# Side-chain recognition between a nanobody and a DUF4286 family protein

The target was a DUF4286 family protein from a Bacteroidota bacterium: MRIYAVRVELEAEIAEAWQRWMVHTHIPEVLQTGYFRGHRFGEVVEPPPPAGYRTFLVLYEAASAESLQAYLEKEAPRLRAAYPPEFQGRFRAERWVWEMR

The starting binder was a 117-residue nanobody, numbered sequentially here rather than by an antibody scheme: QVQLQESGGGLVQPGGSLRLSCAASGSTISDAFVGWYRQAPGKQREPVAISKPDGSTKYAEPVKGRFTISRDNAQNKVYLQMNSLKPEDTAVYYCWLYRADDSWNSWGQGTQVTVSS

Modelled complex:
């Protein structure tokens, strides 16, 4: 099983609005593509983020390597472009793909 | 915990109708996203119909006008009315639930729909 992991570091002042948007809008839209079977979402407590920032991690469980590749080609650009303007420029994202052992 | 149980699948001739039902236990559906996905052999699971907590609905293009999702929050059930069925609708149909407050989702075991002469 492949995990698509996204770590998001945000300015603290947008973190509550971003979290609400994530759970009510973005995560369900990602799941509705059908490429993922599940997810986990949470705030990183350790290591602590830099002062003035908060860090979150979302993990998506891809059904296969092929499903993840198809998601990255067909859906990810659109979903990244759909970020609300009020968040743009105020966060950084890092992404990993790993194999569950 | 949360369990989703589908029923109502079966064999039907082209042009026919079926009504799928999904009973949820261990969670209320009134504040949840609920929906139906399907998976044909050799294909990826795809969304069919979604009912959002705000009452709005969303359908995949191939089923628009033929399928209707509904929910009964009092009985904790989700339905899919499938009309004008076509052979390409043949698939296992899965009930799906997502709760934003818990950031959590669940799947049913699936019910087979076969559209064939």

## The site

The site centered on a helical stretch of the target, from V23 to T33, and a neighboring strand carrying R37, G38 and H39. It offered nonpolar surface at V23, I27, P28 and L31, alongside the acidic E29 and polar Q32.

In the starting complex, binder F33 lay against target P28, and binder I50 against target Q32. The binder's CDR3 loop covered the helix with W96, Y98 and A100, and reached target H39 with S103 and N105.

Nothing was measured in a laboratory: every structure was computed, and every effect was judged from the predicted interface. Each candidate was made from, and compared with, the best design so far, called the template.

## S103T

Relative to the template, S103T was predicted to bind far worse. Binder S103, in CDR3, had hydrogen-bonded to target H39 through both its backbone and its side chain. With threonine, the binder could not be placed reliably on the target. Threonine keeps the hydroxyl but adds a methyl group near the backbone, so crowding was a possible cause. Serine was retained.

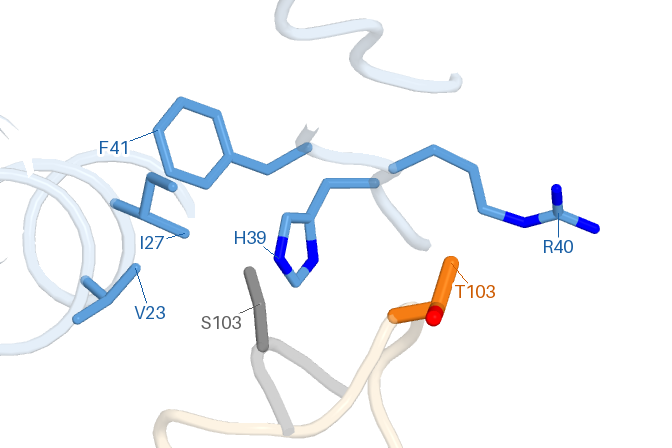
S103T laid onto the template's pose, with the old side chain in gray, the new one in orange and target V23, I27, H39, R40 and F41 in blue. Throughout, dashed lines are the polar contacts of just the one model drawn; the text follows the consensus of the predictions, so the two can differ.

## F33W

Following F33W, the binder was expected to hold the target more tightly. Phenylalanine at this CDR1 position had rested on target P28, whereas tryptophan covered both P28 and E29. Binder K52 gained a salt bridge to E29, and binder P47 met target T33. Binder Y37 lost its hydrogen bond to the target L31 backbone, and binder I50 left target Q32. The broader ring and new charge pair apparently outweighed those losses, and the candidate became the template.

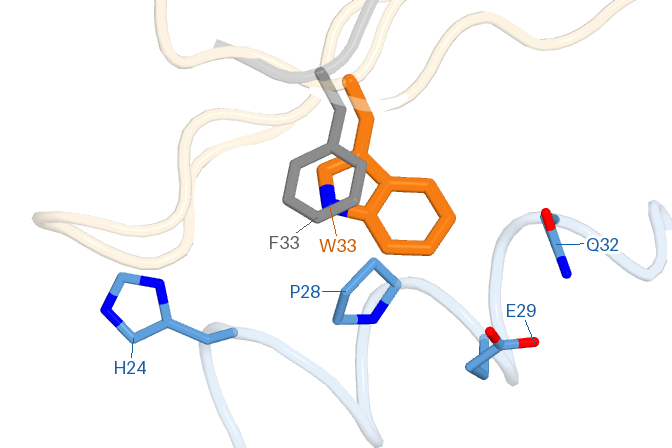
F33W beside target H24, P28, E29 and Q32.

## W104V

W104V, compared with the template, produced tighter predicted binding. The CDR3 tryptophan had only grazed target H39, and valine made no persistent contact, so the benefit was probably indirect. Binder W33 extended its packing to target Q32, while binder S103 lost its hydrogen bonds to H39 and binder N105 came off target L31. These mixed changes did not clearly explain the gain. V104 was carried forward.

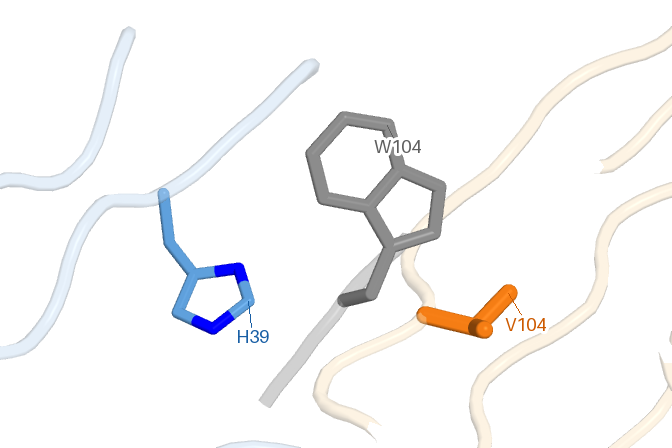
W104V near target H39.

## N105H

N105H greatly weakened the modelled interaction. In the template, this CDR3 asparagine lay against target H39 and hydrogen-bonded to it. Histidine instead touched target L31 and R37 and bonded to the R37 backbone. With binder S103 already disengaged from H39, giving up this polar link may have been especially costly. The substitution was discarded.

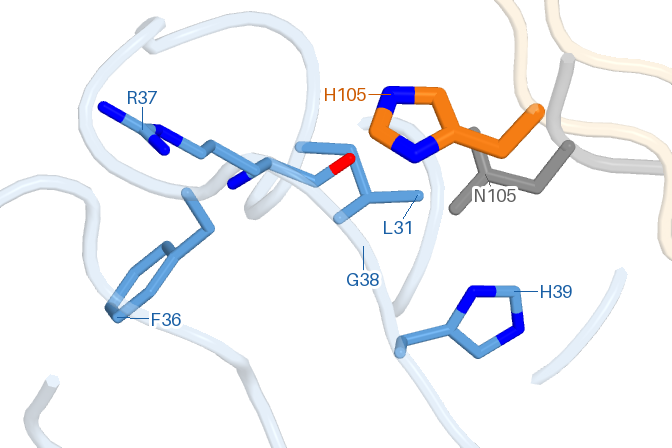
N105H among target L31, F36, R37, G38 and H39.

## N105L

The sequence containing N105L was predicted to bind more loosely. Leucine made nonpolar contact with target L31 but could not reproduce the asparagine's hydrogen bond to target H39. Binder S103 recovered its bonds to H39 and binder I50 returned to target Q32, while binder A100 lost target V23. In this template the exchange seemed not to pay, and N105 stayed.

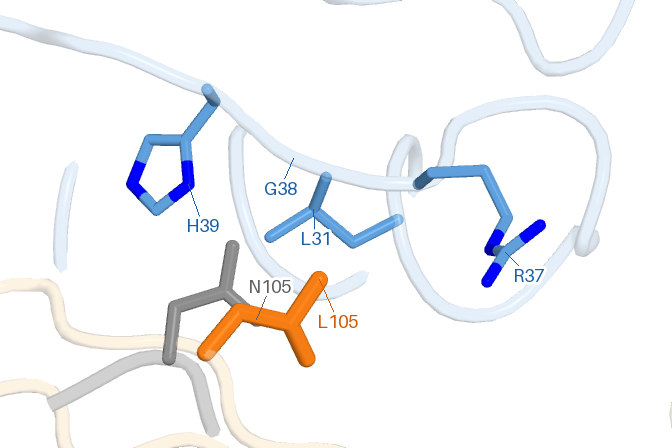
N105L with target L31, R37, G38 and H39.

## W33L

The computed effect of W33L on binding was strongly detrimental. Tryptophan had spanned target P28, E29 and Q32, but leucine reached only P28, and the salt bridge from binder K52 to E29 disappeared. New contacts elsewhere, including binder Q44 with target Y35, did not compensate. Together with the phenylalanine result, this suggested that a broad ring both covered the helix and supported the neighboring charge pair. W33 was kept.

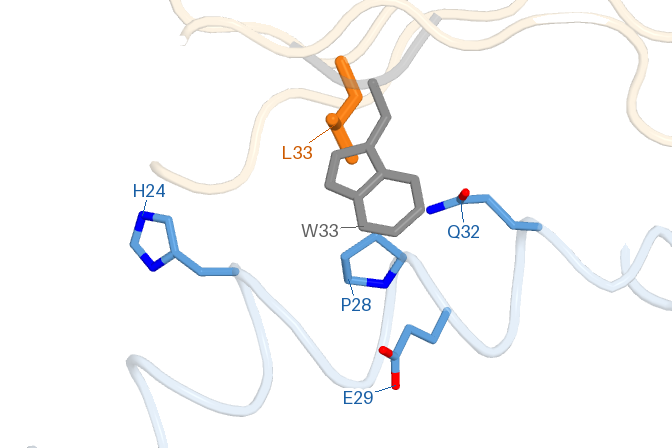
W33L facing target H24, P28, E29 and Q32.

## N105Q

Against the template, N105Q was predicted to bind worse. Glutamine carries the same amide as asparagine on a chain one carbon longer. It left target H39, settling against target L31 and hydrogen-bonding to the target R37 backbone, so the extra length seemed to redirect the amide. Binder S103 regained a bond to H39 and binder I50 touched target Q32, but the template remained preferable.

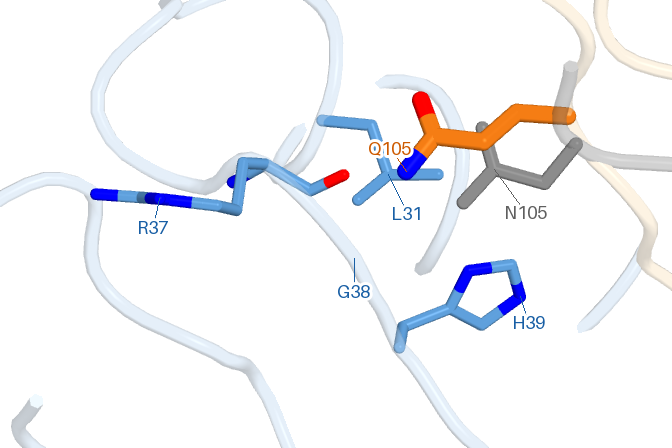
N105Q alongside target L31, R37, G38 and H39.

## I50H

After I50H, the binder was expected to hold the target less tightly. The CDR2 isoleucine had only brushed target Q32, whereas histidine packed against it and formed a hydrogen bond. Binder W33, however, lost its own contact with Q32. Histidine may have competed with the tryptophan, and a new hydrogen bond need not repay the cost of stripping water from polar groups. I50 was retained.

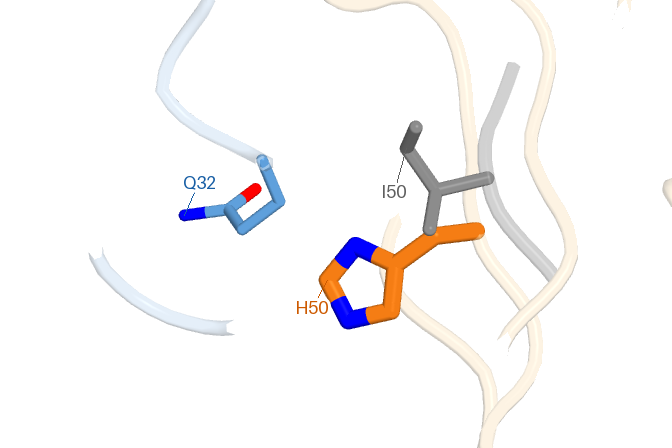
I50H next to target Q32.

## Y98G

Y98G produced far looser predicted binding than the template. This CDR3 tyrosine had lain across target V23, I27, P28, L31 and H39, with a hydrogen bond to the V23 backbone. Glycine removed the whole side chain, and no dependable binding arrangement emerged. The ring probably served as an anchor between helix and strand, although added loop flexibility could also have contributed. The candidate was set aside.

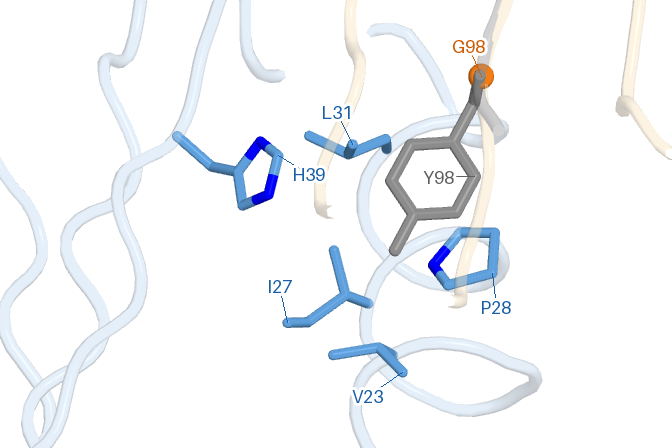
Y98G laid onto the template's pose, with target V23, I27, P28, L31 and H39.

## A32S/K58R/D102P

A32S/K58R/D102P strengthened the modelled interaction. Binder K58, in CDR2, had scarcely reached target Q32. Arginine, whose guanidinium group offers several hydrogen-bond donors, bonded to Q32 and formed a salt bridge with target E29. Binder positions 32 in CDR1 and 102 in CDR3 had no lasting target contact before or after.

Elsewhere, binder S103 gained packing against target V23 and a bond to target H39, and binder N105 met target L31. Arginine offered the most direct explanation, but proline may have shaped the loop, and the contributions could not be separated. All three substitutions entered the template.

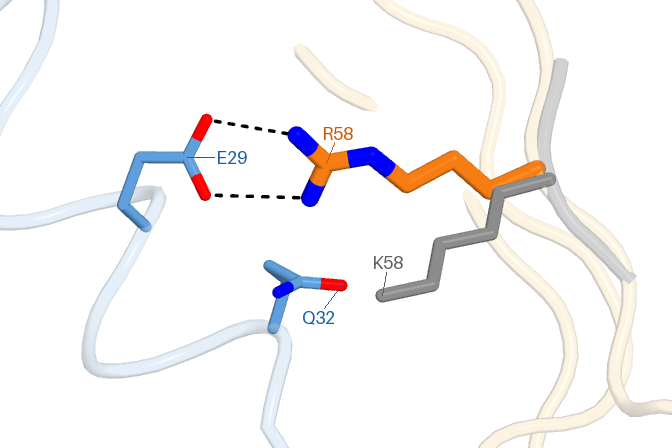
K58R with target E29 and Q32.

## W33R/V104L/N105Y

The sequence containing W33R/V104L/N105Y was predicted to bind much more loosely. It replaced the ring covering target P28, E29 and Q32, a valine at the fringe of target H39, and an asparagine bonded to H39 and the target R37 backbone. The resulting complex was too uncertain for new contacts to be assigned. Loss of tryptophan was a plausible cause, given W33L, but no single substitution could be blamed. None was kept.

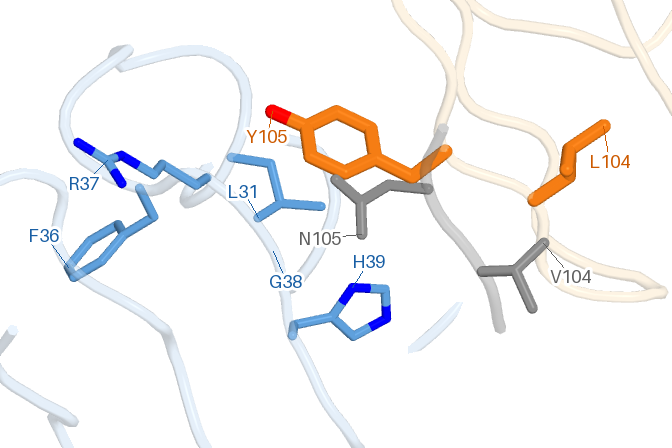
N105Y and V104L near target L31, F36, R37, G38 and H39.

## K52H/R58N/S103I

The predicted effect of K52H/R58N/S103I on binding was severely detrimental. Binder K52 and R58 had each formed a salt bridge with target E29, a role poorly suited to mostly neutral histidine or uncharged asparagine. Isoleucine also replaced the small serine that bonded to target H39 with a branched hydrocarbon. The candidate found no well-defined position on the target, and any of these changes might have been responsible. The template stood.

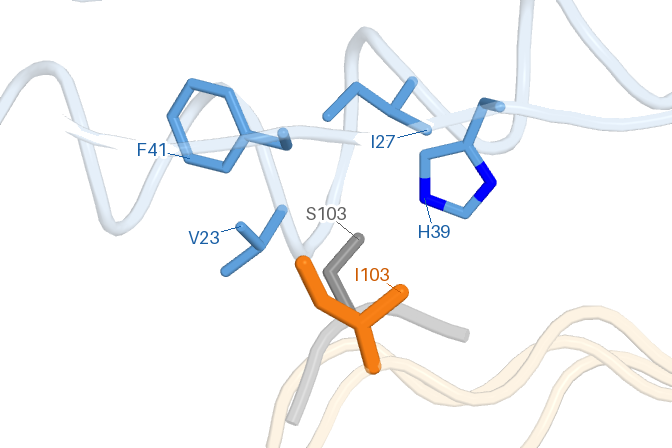
S103I laid onto the template's pose, with target V23, I27, H39 and F41.

## R58L/S103Y/N105Y

Relative to the template, R58L/S103Y/N105Y was computed to bind far worse. Binder L58 merely skimmed target Q32, without the arginine's hydrogen bond or its bridge to target E29. Binder Y103 leaned on target H39 but lacked the serine's bond to it. Binder Y105 lay along target L31, R37 and G38, keeping the R37 backbone bond while losing H39.

Binder Y98 also lost its packing against target V23, hinting that the bulky rings had shifted CDR3. The individual costs remained unresolved, and the candidate was dropped.

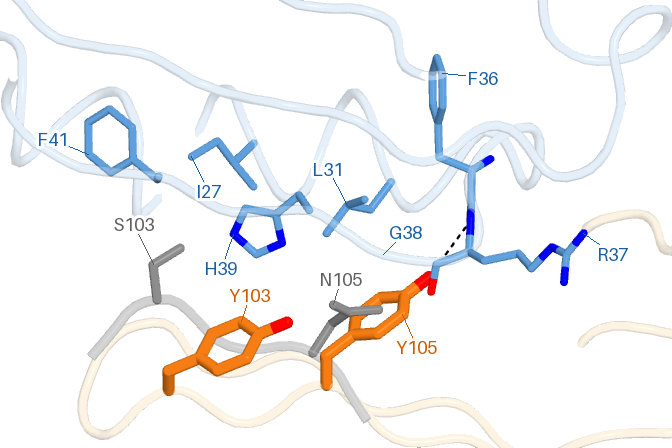
N105Y and S103Y among target I27, L31, F36, R37, G38, H39 and F41.

## S103N

With S103N, the binder was expected to bind less tightly. Serine had touched target V23 and bonded to target H39, whereas asparagine made only glancing contact with H39. Packing was also lost between binder Y98 and V23, and between binder N105 and target L31. As with threonine, polarity alone was insufficient, which suggested a need for serine's small size. S103 stayed.

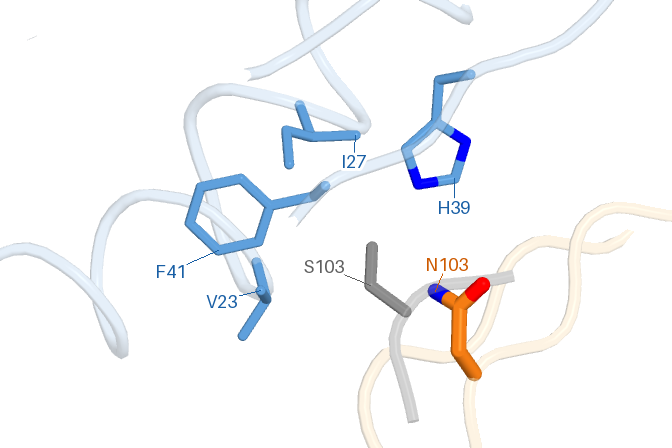
S103N beside target V23, I27, H39 and F41.

## R58G

R58G, compared with the template, gave much looser predicted binding. Glycine lost the salt bridge to target E29 and the hydrogen bond to target Q32, and binder K52 also parted from E29. This single substitution showed that R58 mattered in the modelled complex, perhaps because it helped hold the positive charges of CDR2 against the helix. Arginine was retained.

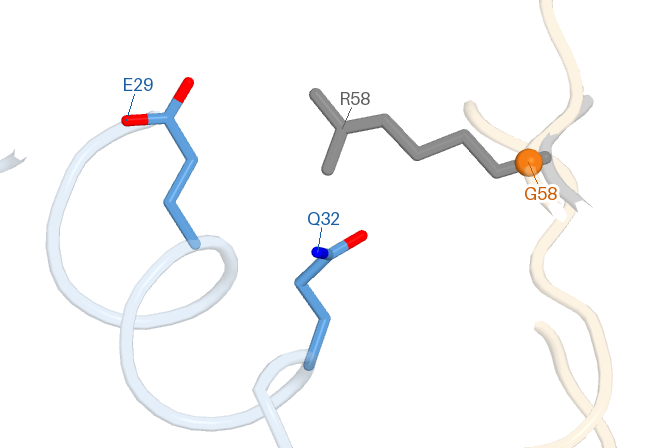
R58G opposite target E29 and Q32.

## N105L in the template carrying A32S/K58R/D102P

In this setting, N105L strengthened the predicted interaction and was adopted. Leucine gave up the asparagine's hydrogen bonds to target H39 and the target R37 backbone but kept contact with target L31, a natural partner for a hydrocarbon side chain. Binder I50 again packed against target Q32.

The same substitution had been unfavorable before A32S/K58R/D102P. One possible reading was that, with binder S103 already bonded to H39 and binder R58 securing the helix, the amide had become dispensable. The contacts alone did not establish why the outcome reversed.

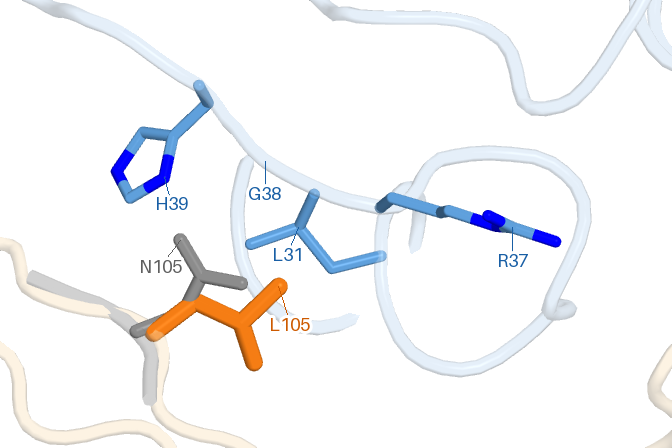
N105L in the later template, with target L31, R37, G38 and H39.

## The resulting design

The best design overall carried A32S/F33W/K58R/D102P/W104V/N105L. It was predicted to bind far better than the starting nanobody, and its interface was modelled with confidence.

Its sequence was: QVQLQESGGGLVQPGGSLRLSCAASGSTISDSWVGWYRQAPGKQREPVAISKPDGSTRYAEPVKGRFTISRDNAQNKVYLQMNSLKPEDTAVYYCWLYRADPSVLSWGQGTQVTVSS

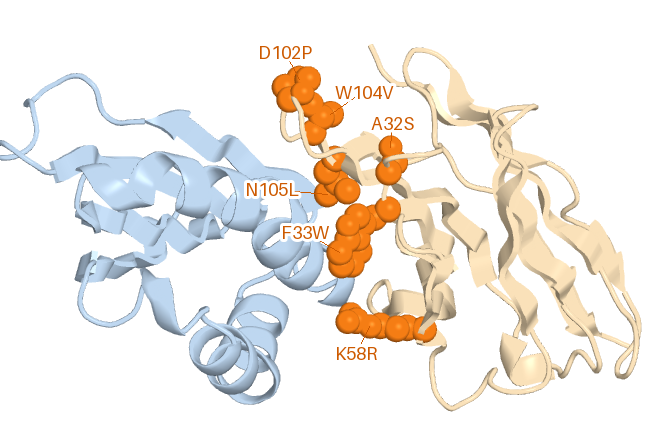
The whole final complex, with the target in pale blue, the binder in pale orange and the side chains that differ from the start as orange spheres.

## What the target wanted from a binder

The predictions favored large aromatic side chains over the target helix. Binder W33 covered target P28, E29 and Q32, binder W96 lay on target L31 and Q32, and binder Y98 spanned the surface from target V23 to H39. Beside these rings, they favored positive charge at binder K52 and R58, paired with target E29. Binder framework residues Y37 and W107 added hydrogen bonds to the target backbone, although they, like W96, were never varied.

Near the strand, the preference was for a small serine at binder position 103, bonded to target H39, and for valine over tryptophan at 104. At binder position 105, leucine against target L31 was favored only once A32S/K58R/D102P was present. Before that, asparagine had outperformed every replacement tried.

The predictions disfavored shrinking the rings at binder positions 33 and 98, removing positive charge from CDR2, enlarging residue 103, and placing histidine at 50 or 105. A new hydrogen bond was no assurance of improvement when neighboring contacts were lost, and a substitution rejected in one template could merit another test in the next.